Q: The target is NADH-quinone oxidoreductase subunit C from Bacillota: MREYQISKAELKSRVRELIDGTARFIAATCLDLGDAFEVVYHFNDGNNEVVNLRMKVGKDEEVPSISSLVLSAALMENEMREFFGIKIVDIAIDFKNRMLLSEESPKTPLLKQQAES

The starting binder is a nanobody, numbered sequentially along its chain: QVQLVETGGGLVQAGGSLRLSCAASGRTRPFALMAWFRQAPGTEREFVALIAKRGKTKYADSVKGRFVISRDNDKNMAYLQMNSLKSEDTAIYYCGATNEVMLGLLGDESQYEYWGQGTQVTVSS

Predicted structure:
């Protein structure tokens, strides 16, 4: 298991490095420290080894979402926001109707349909 | 040392109600997450309901609309109001609590650091 203590400023670049390699996102963990949160994003590096990106953030501090790089993190980030009140911003909103239509073969370009509705 | 103690179990007729309580001792700060699980004979422990320090809840589908979880952070207590009880609700009910929360595993028993000894609920017809 590899642990990296990171800042919020490095978060997205570190996630991109992992995802551009062989790593896959596993889960997110949040701990309420009283005066701060500790957030951990867990990855598997493709060699069966866990890689943890750990950061401490203030209670009122805005934190960028990683969901633009790892869509599956959006659900966990929404839960983290709801359960802890952490200020995660720019979470990719999974519009279930749009996601379902794009996977189920729309006959017209999906973006044109969304722009008209 | 942290201890969780469940109370309020007992025998109740189908359609009846029961209120469980979970008291945490050995700690003054509220837990990030408190939950109820249950286990019937010959089955695995199953998730019932959870509640976060800030009040967000989740329920198993089998109890939605019938059970209500709540908590009192000042007293370090959690409660489970069980209404419209059915025979399949018969089980030992366990209170769990944790300060570290792995998102995506909220209904998994491995999530919870501390457990009570359980309280028996028996629903008869």
């Amino acid at each position: 298991m590899r642990e990296y203590q990171i800042s919020k400023a490095e978060l997205k670049s570190r996630v991109r490095e992992l995802i551009d390699g062989t790593a896959r996102f596993i889960a997110a963990t949040c701990l309420d420290l009283g005066d701060a949160f500790e957030v951990v994003y867990h990855f598997n590096d493709g060699n069966n080894e866990v890689v943890n990106l750990r950061m401490k953030v203030g209670k009122d501090e805005e934190v960028p979402s990683i969901s633009s790089l790892v869509l599956s993190a959006a659900l966990m980030e929404n839960e983290m926001r709801e359960f802890f009140g952490i200020k995660i911003v720019d979470i990719a909103i999974d519009f279930k109707n749009r996601m379902l239509l794009s996977e189920e073969s729309p006959k017209t370009p999906l973006l044109k349909q969304q722009a008209e509705s | 040392q942290v201890q969780l103690v469940e109370t309020g179990g007992g025998l109740v007729q189908a359609g009846g109600s029961l209120r469980l309580s979970c008291a945490a001792s050995g700690r003054t700060r509220p837990f990030a997450l408190m939950a109820w699980f249950r286990q019937a004979p010959g089955t695995e422990r199953e998730f019932v309901a959870l509640i976060a320090k800030r009040g967000k809840t989740k329920y198993a589908d089998s109890v939605k609309g019938r059970f209500v979880i709540s908590r009192d952070n000042d007293k370090n207590m959690a409660y489970l109001q069980m209404n419209s009880l059915k025979s399949e609700d018969t089980a030992i009910y366990y209170c769990g609590a944790t300060n570290e929360v792995m998102l995506g595993l909220l209904g998994d028993e491995s999530q919870y650091e501390y457990w009570g000894q359980g309280t028996q609920v028996t629903v008869s017809s």

Where do they meet?

A: The target offers a strand from Ala27 to Asp32 and a helical face bearing Met76, Glu79, Met80, Glu82, Phe83 and Phe84. The nanobody's CDR3 pairs with the strand, and all its CDRs reach the helix. Structures and binding outcomes here are predictions from a modeled interface, not measurements.

Q: The first round is Leu106Phe in CDR3, where leucine rests on the target's Phe83. What happens?

A: Predicted binding is essentially unchanged, so leucine stays. The ring touches the target's Glu79 and Phe83, apparently fitting without adding much.

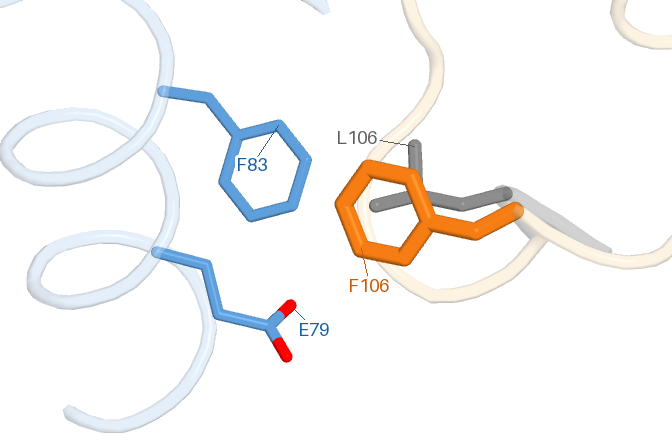
Leu106Phe beside the target's Glu79 and Phe83, with the old side chain gray, the new one orange and target residues blue. The close-ups each come from a single predicted structure, whose polar contacts are dashed; some don't hold up in repeat predictions, and the text doesn't count them.

Q: And Leu103Lys? This CDR3 leucine hydrogen-bonds backbone to backbone with the target's Ala28, and contacts Ala28, Thr29, Met76, Glu79 and Met80.

A: Predicted binding is sharply reduced, and no reliable pose emerges. Burying a charge among methionines is probably too costly.

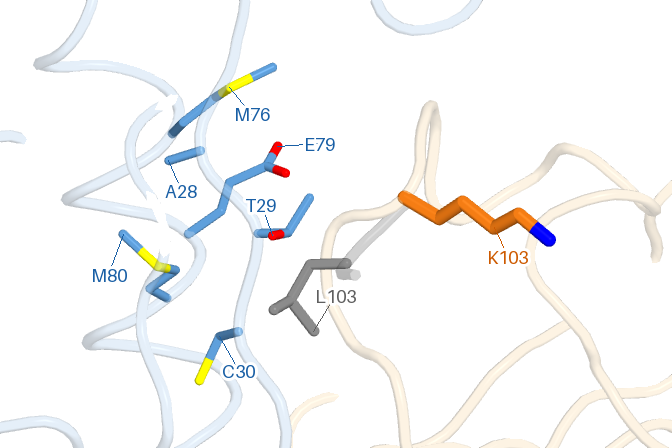
Leu103Lys amid the target's Ala28, Thr29, Met76, Glu79 and Met80.

Q: What about Arg54Ile in CDR2, where arginine lies against the target's Phe84 and Gly85?

A: Predicted binding is improved, making this the working design. Isoleucine meets the target's Phe83, while the binder's Ala32 and Asn99 reach Asp32 and its Glu100 reaches Leu31. The gain may come from that wider settling against the strand.

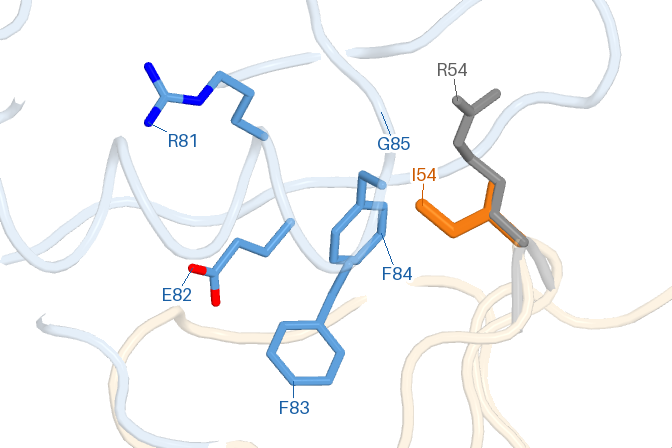
Arg54Ile near the target's Phe83, Phe84 and Gly85, with the old binder overlaid on the new pose.

Q: Neighboring Lys53 forms a salt bridge with the target's Asp32, close to its like-charged Lys59. How does Lys53His fare?

A: It reduces predicted binding. Histidine, shorter and mostly neutral, only grazes that aspartate, so the lost bridge likely outweighs any relief from repulsion.

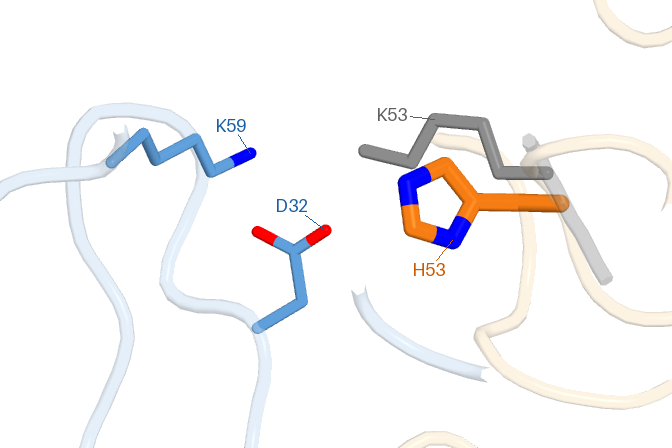
Lys53His with the target's Asp32 and Lys59.

Q: In CDR3, Gly104 hydrogen-bonds through its backbone to the target's Glu79. What does Gly104Phe do?

A: Predicted binding is greatly reduced. The ring meets the target's Ala27 and Met76, but the hydrogen bond disappears, suggesting that bulk displaces this closely fitted backbone.

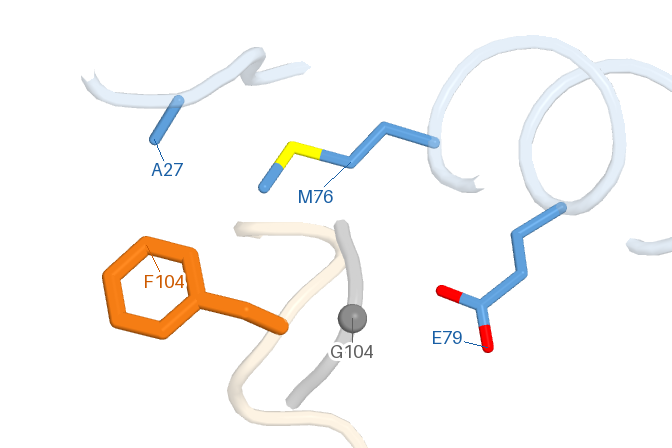
Gly104Phe with the target's Ala27, Met76 and Glu79.

Q: And Val101Leu? This CDR3 valine pairs its backbone with the target's Cys30 and touches Phe84.

A: Predicted binding is reduced. Leucine keeps both and adds the target's Glu79 and Met80, but the binder's Glu100 loses Thr29 and Leu31. Valine's compact, strand-favoring shape may seat the loop better.

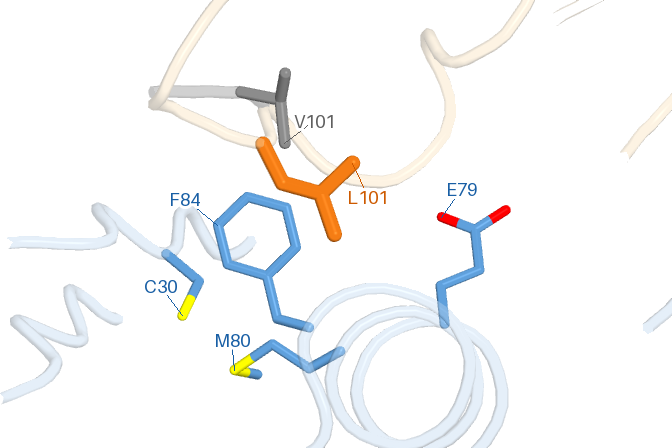
Val101Leu among the target's Cys30, Glu79, Met80 and Phe84.

Q: Next door, Met102 leans on the target's Ala27. What comes of Met102Pro?

A: Reduced predicted binding. Proline loses that contact and merely brushes the target's Ala28 and Thr29. Its rigid ring may also strain the paired segment.

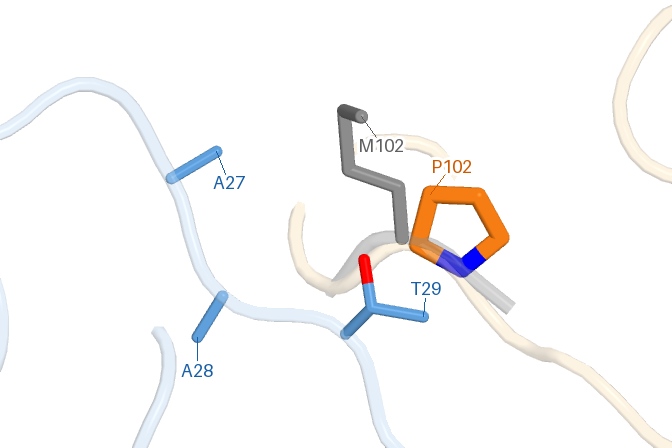
Met102Pro beside the target's Ala27, Ala28 and Thr29.

Q: And Ala52Pro in CDR2, where alanine touches the target's Phe83?

A: Here predicted binding is heavily reduced. Proline still touches Phe83, but the pose shifts and the binder's Leu50 loses that ring. Proline probably distorts the loop.

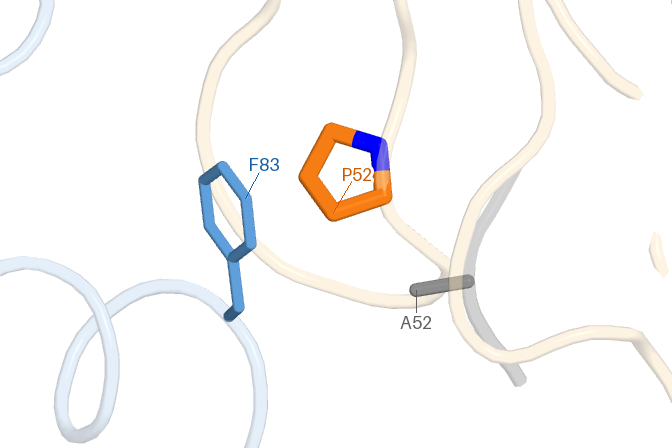
Ala52Pro against the target's Phe83.

Q: Leu106 now contacts the target's Glu79 and Phe83. How does Leu106Phe do in this background?

A: Again predicted binding is about unchanged, and leucine remains. The ring has the same partners, so either hydrophobic side chain seems adequate.

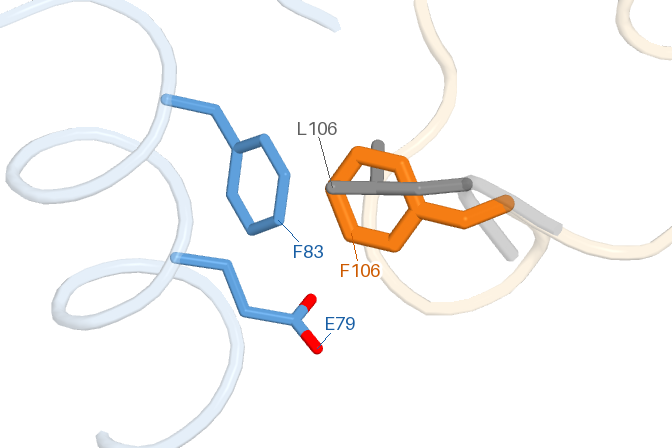
Leu106Phe with the target's Glu79 and Phe83.

Q: In CDR1, Leu33 now only skims the target's Phe83. What about Leu33Phe?

A: Predicted binding is improved, and the edit joins the working design. The new ring packs against the target's Phe83 and Phe84, plausibly filling space that leucine leaves open and forming an aromatic cluster.

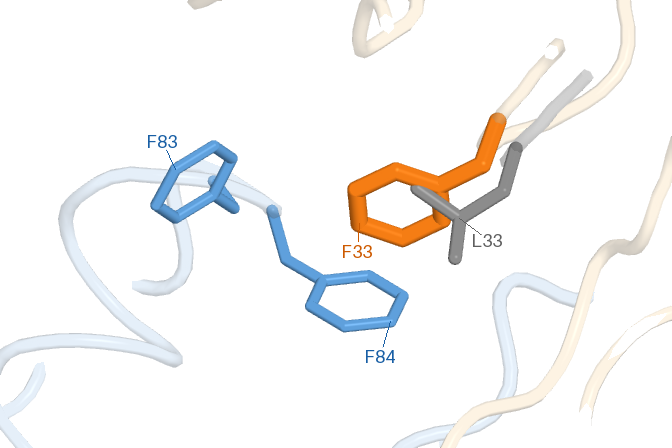
Leu33Phe facing the target's Phe83 and Phe84.

Q: What of Asn99Asp/Leu103Met in CDR3? Asn99 pairs its backbone with the target's Asp32, while Leu103 sits between Ala28, Thr29 and the helix.

A: Together they improve predicted binding, and both are kept. The backbone bonds persist. Methionine gives up packing on the target's Ala28 and Thr29, retains Met76, Glu79 and Met80, and adds Phe84. Its flexibility may suit that pocket, but neither edit can be credited alone.

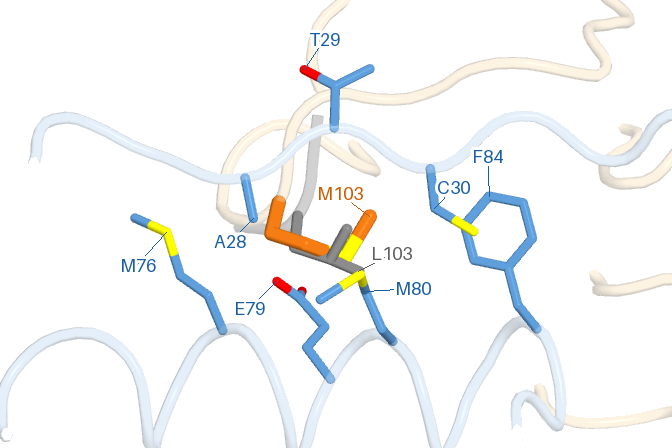
Leu103Met among the target's Ala28, Met76, Glu79, Met80 and Phe84.

Q: And Glu100Thr, where the CDR3 glutamate lies across the target's Thr29 and Leu31?

A: With predicted binding roughly unchanged, glutamate stays. Threonine keeps only Leu31, and the binder's Arg29 loses its bonds to the target's Asp32. The contacts don't explain why this costs so little.

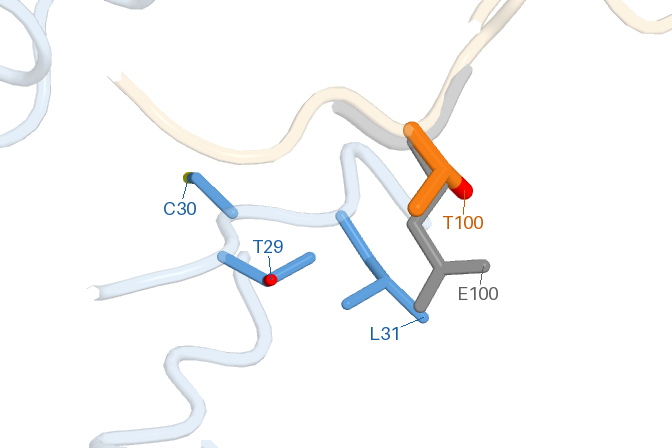
Glu100Thr over the target's Thr29 and Leu31.

Q: The binder's Phe33 sits against the target's Phe83 and Phe84. How about Phe33Tyr?

A: Predicted binding is steeply reduced, although the partners are the same. Perhaps the added hydroxyl is crowded, or buried without a hydrogen bond.

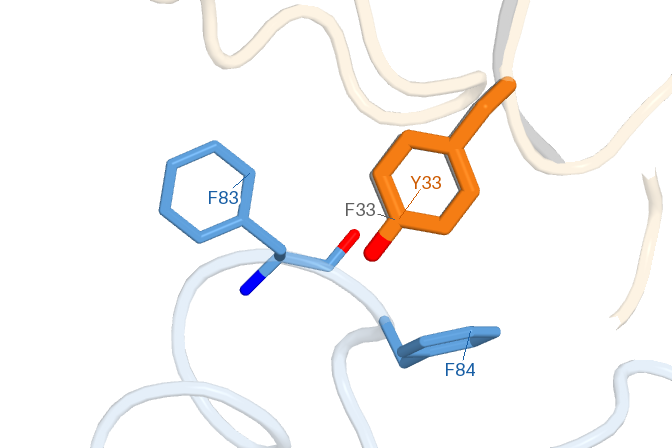
Phe33Tyr with the target's Phe83 and Phe84.

Q: What does Lys56Phe/Glu100Leu do? Lys56 in CDR2 touches the target's Glu82 and Phe83, forming a salt bridge with Glu82, and Glu100 covers Thr29 and Leu31.

A: The pair reduces predicted binding. Both replacements keep their neighbors, but the bridge goes, the binder's Leu50 and Ala52 leave the target's Phe83, and its Arg29 loses a salt bridge to Asp32. Lost charge pairing may contribute, though the edits' effects cannot be separated.

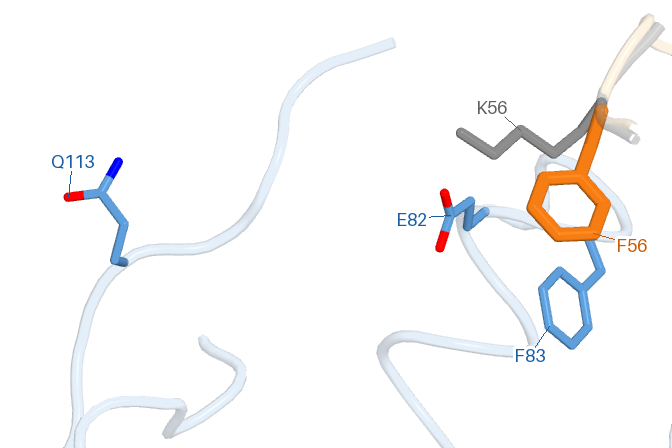
Lys56Phe near the target's Glu82 and Phe83.

Q: And Ile54Arg, reversing the earlier edit? Isoleucine currently contacts the target's Phe83.

A: Predicted binding is effectively unchanged, so isoleucine is retained. Arginine returns to the target's Phe84 and Gly85. Isoleucine's earlier advantage seems to depend on the surrounding residues.

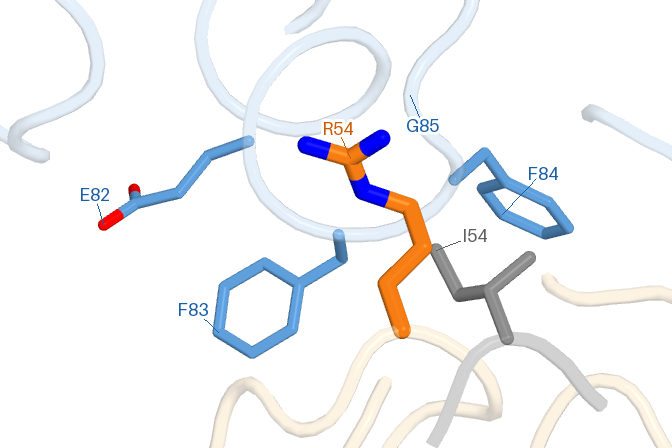
Ile54Arg beside the target's Phe83, Phe84 and Gly85.

Q: Lys53 still bridges to the target's Asp32, near Lys59. What about Lys53Arg?

A: That leaves predicted binding about unchanged, and lysine stays. Arginine keeps both the bridge and the like-charged neighbor. Set beside histidine, this suggests that a long, positive side chain is what counts.

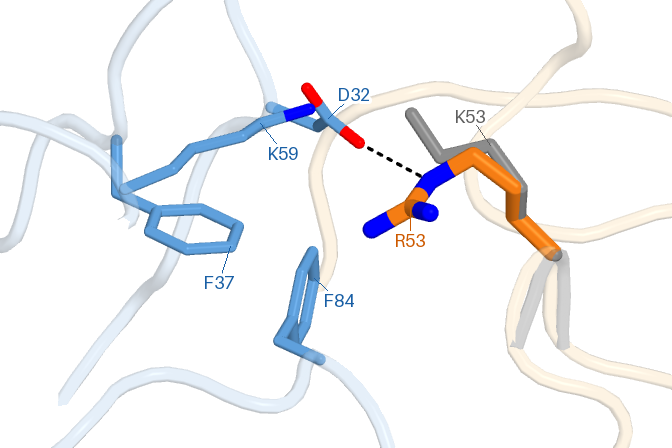
Lys53Arg with the target's Asp32 and Lys59.

Q: In CDR2, Ala52 and Lys58 both touch the target's Phe83. How does Ala52Phe/Lys58Trp fare?

A: Predicted binding is greatly reduced. Both rings contact Phe83, and the binder's Phe52 also reaches the target's Phe84, but its Ile54 and Val101 lose their hold on those phenylalanines. Crowding is likely, from either edit or both.

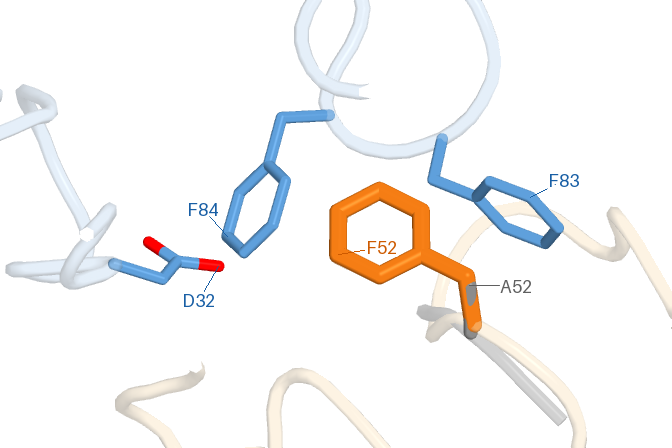
Ala52Phe near the target's Asp32, Phe83 and Phe84.

Q: And Lys56Trp, replacing the lysine that lies on the target's Phe83 and bridges to Glu82?

A: It strongly reduces predicted binding. Tryptophan touches both residues but cannot form the salt bridge, and the binder's Leu50 and Ala52 lose the target's Phe83, as in the Lys56Phe round. An aromatic here probably sacrifices charge pairing and disturbs nearby packing.

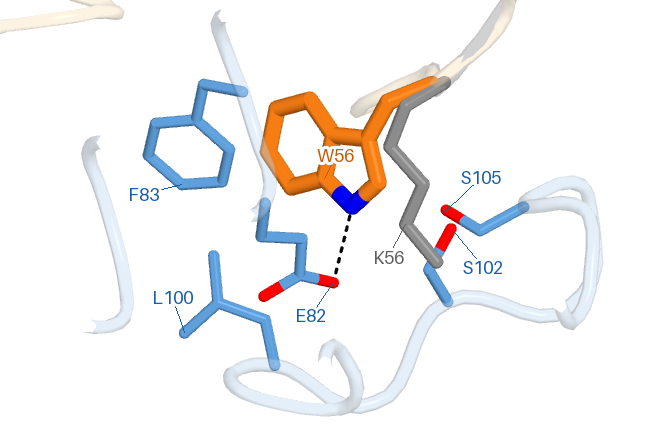
Lys56Trp by the target's Glu82 and Phe83, with the old binder overlaid on the new pose.

Q: Which design is best overall?

A: The one carrying Leu33Phe/Arg54Ile/Asn99Asp/Leu103Met. Its predicted binding is greatly improved over the start, and its modeled interface is confident.

Its sequence is: QVQLVETGGGLVQAGGSLRLSCAASGRTRPFAFMAWFRQAPGTEREFVALIAKIGKTKYADSVKGRFVISRDNDKNMAYLQMNSLKSEDTAIYYCGATDEVMMGLLGDESQYEYWGQGTQVTVSS

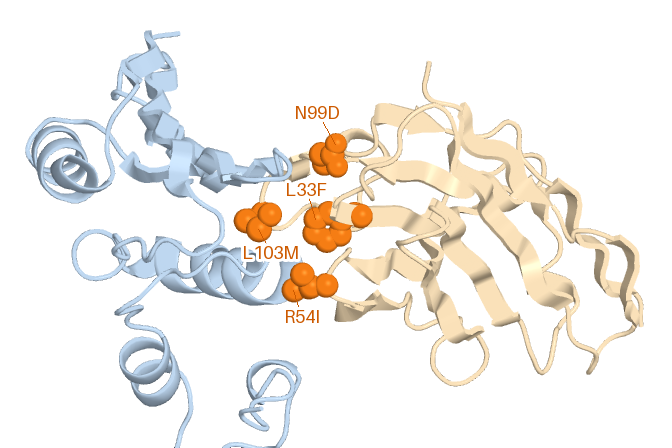
The whole final complex, with the target pale blue, the binder pale orange and side chains that differ from the start as orange spheres.

Q: So what does this target want from a binder?

A: The predictions favor a CDR3 whose backbone pairs with the target's Ala28, Cys30 and Asp32. That loop does best with compact valine at binder position 101, a hydrophobic residue such as methionine at 103, and glycine at 104 against the target's Glu79.

They also favor snug nonpolar packing around the target's Phe83 and Phe84, with phenylalanine at binder position 33 and small alanine at 52. Positive side chains belong at the rim: lysine or arginine at 53 for the target's Asp32, and lysine at 56 for its Glu82. Binder positions 54, 100 and 106 allow some latitude.

The predictions argue against charge at binder position 103, a hydroxyl on the ring at 33, proline at 52 or 102, extra bulk at 101 or 104, and more large aromatics in CDR2.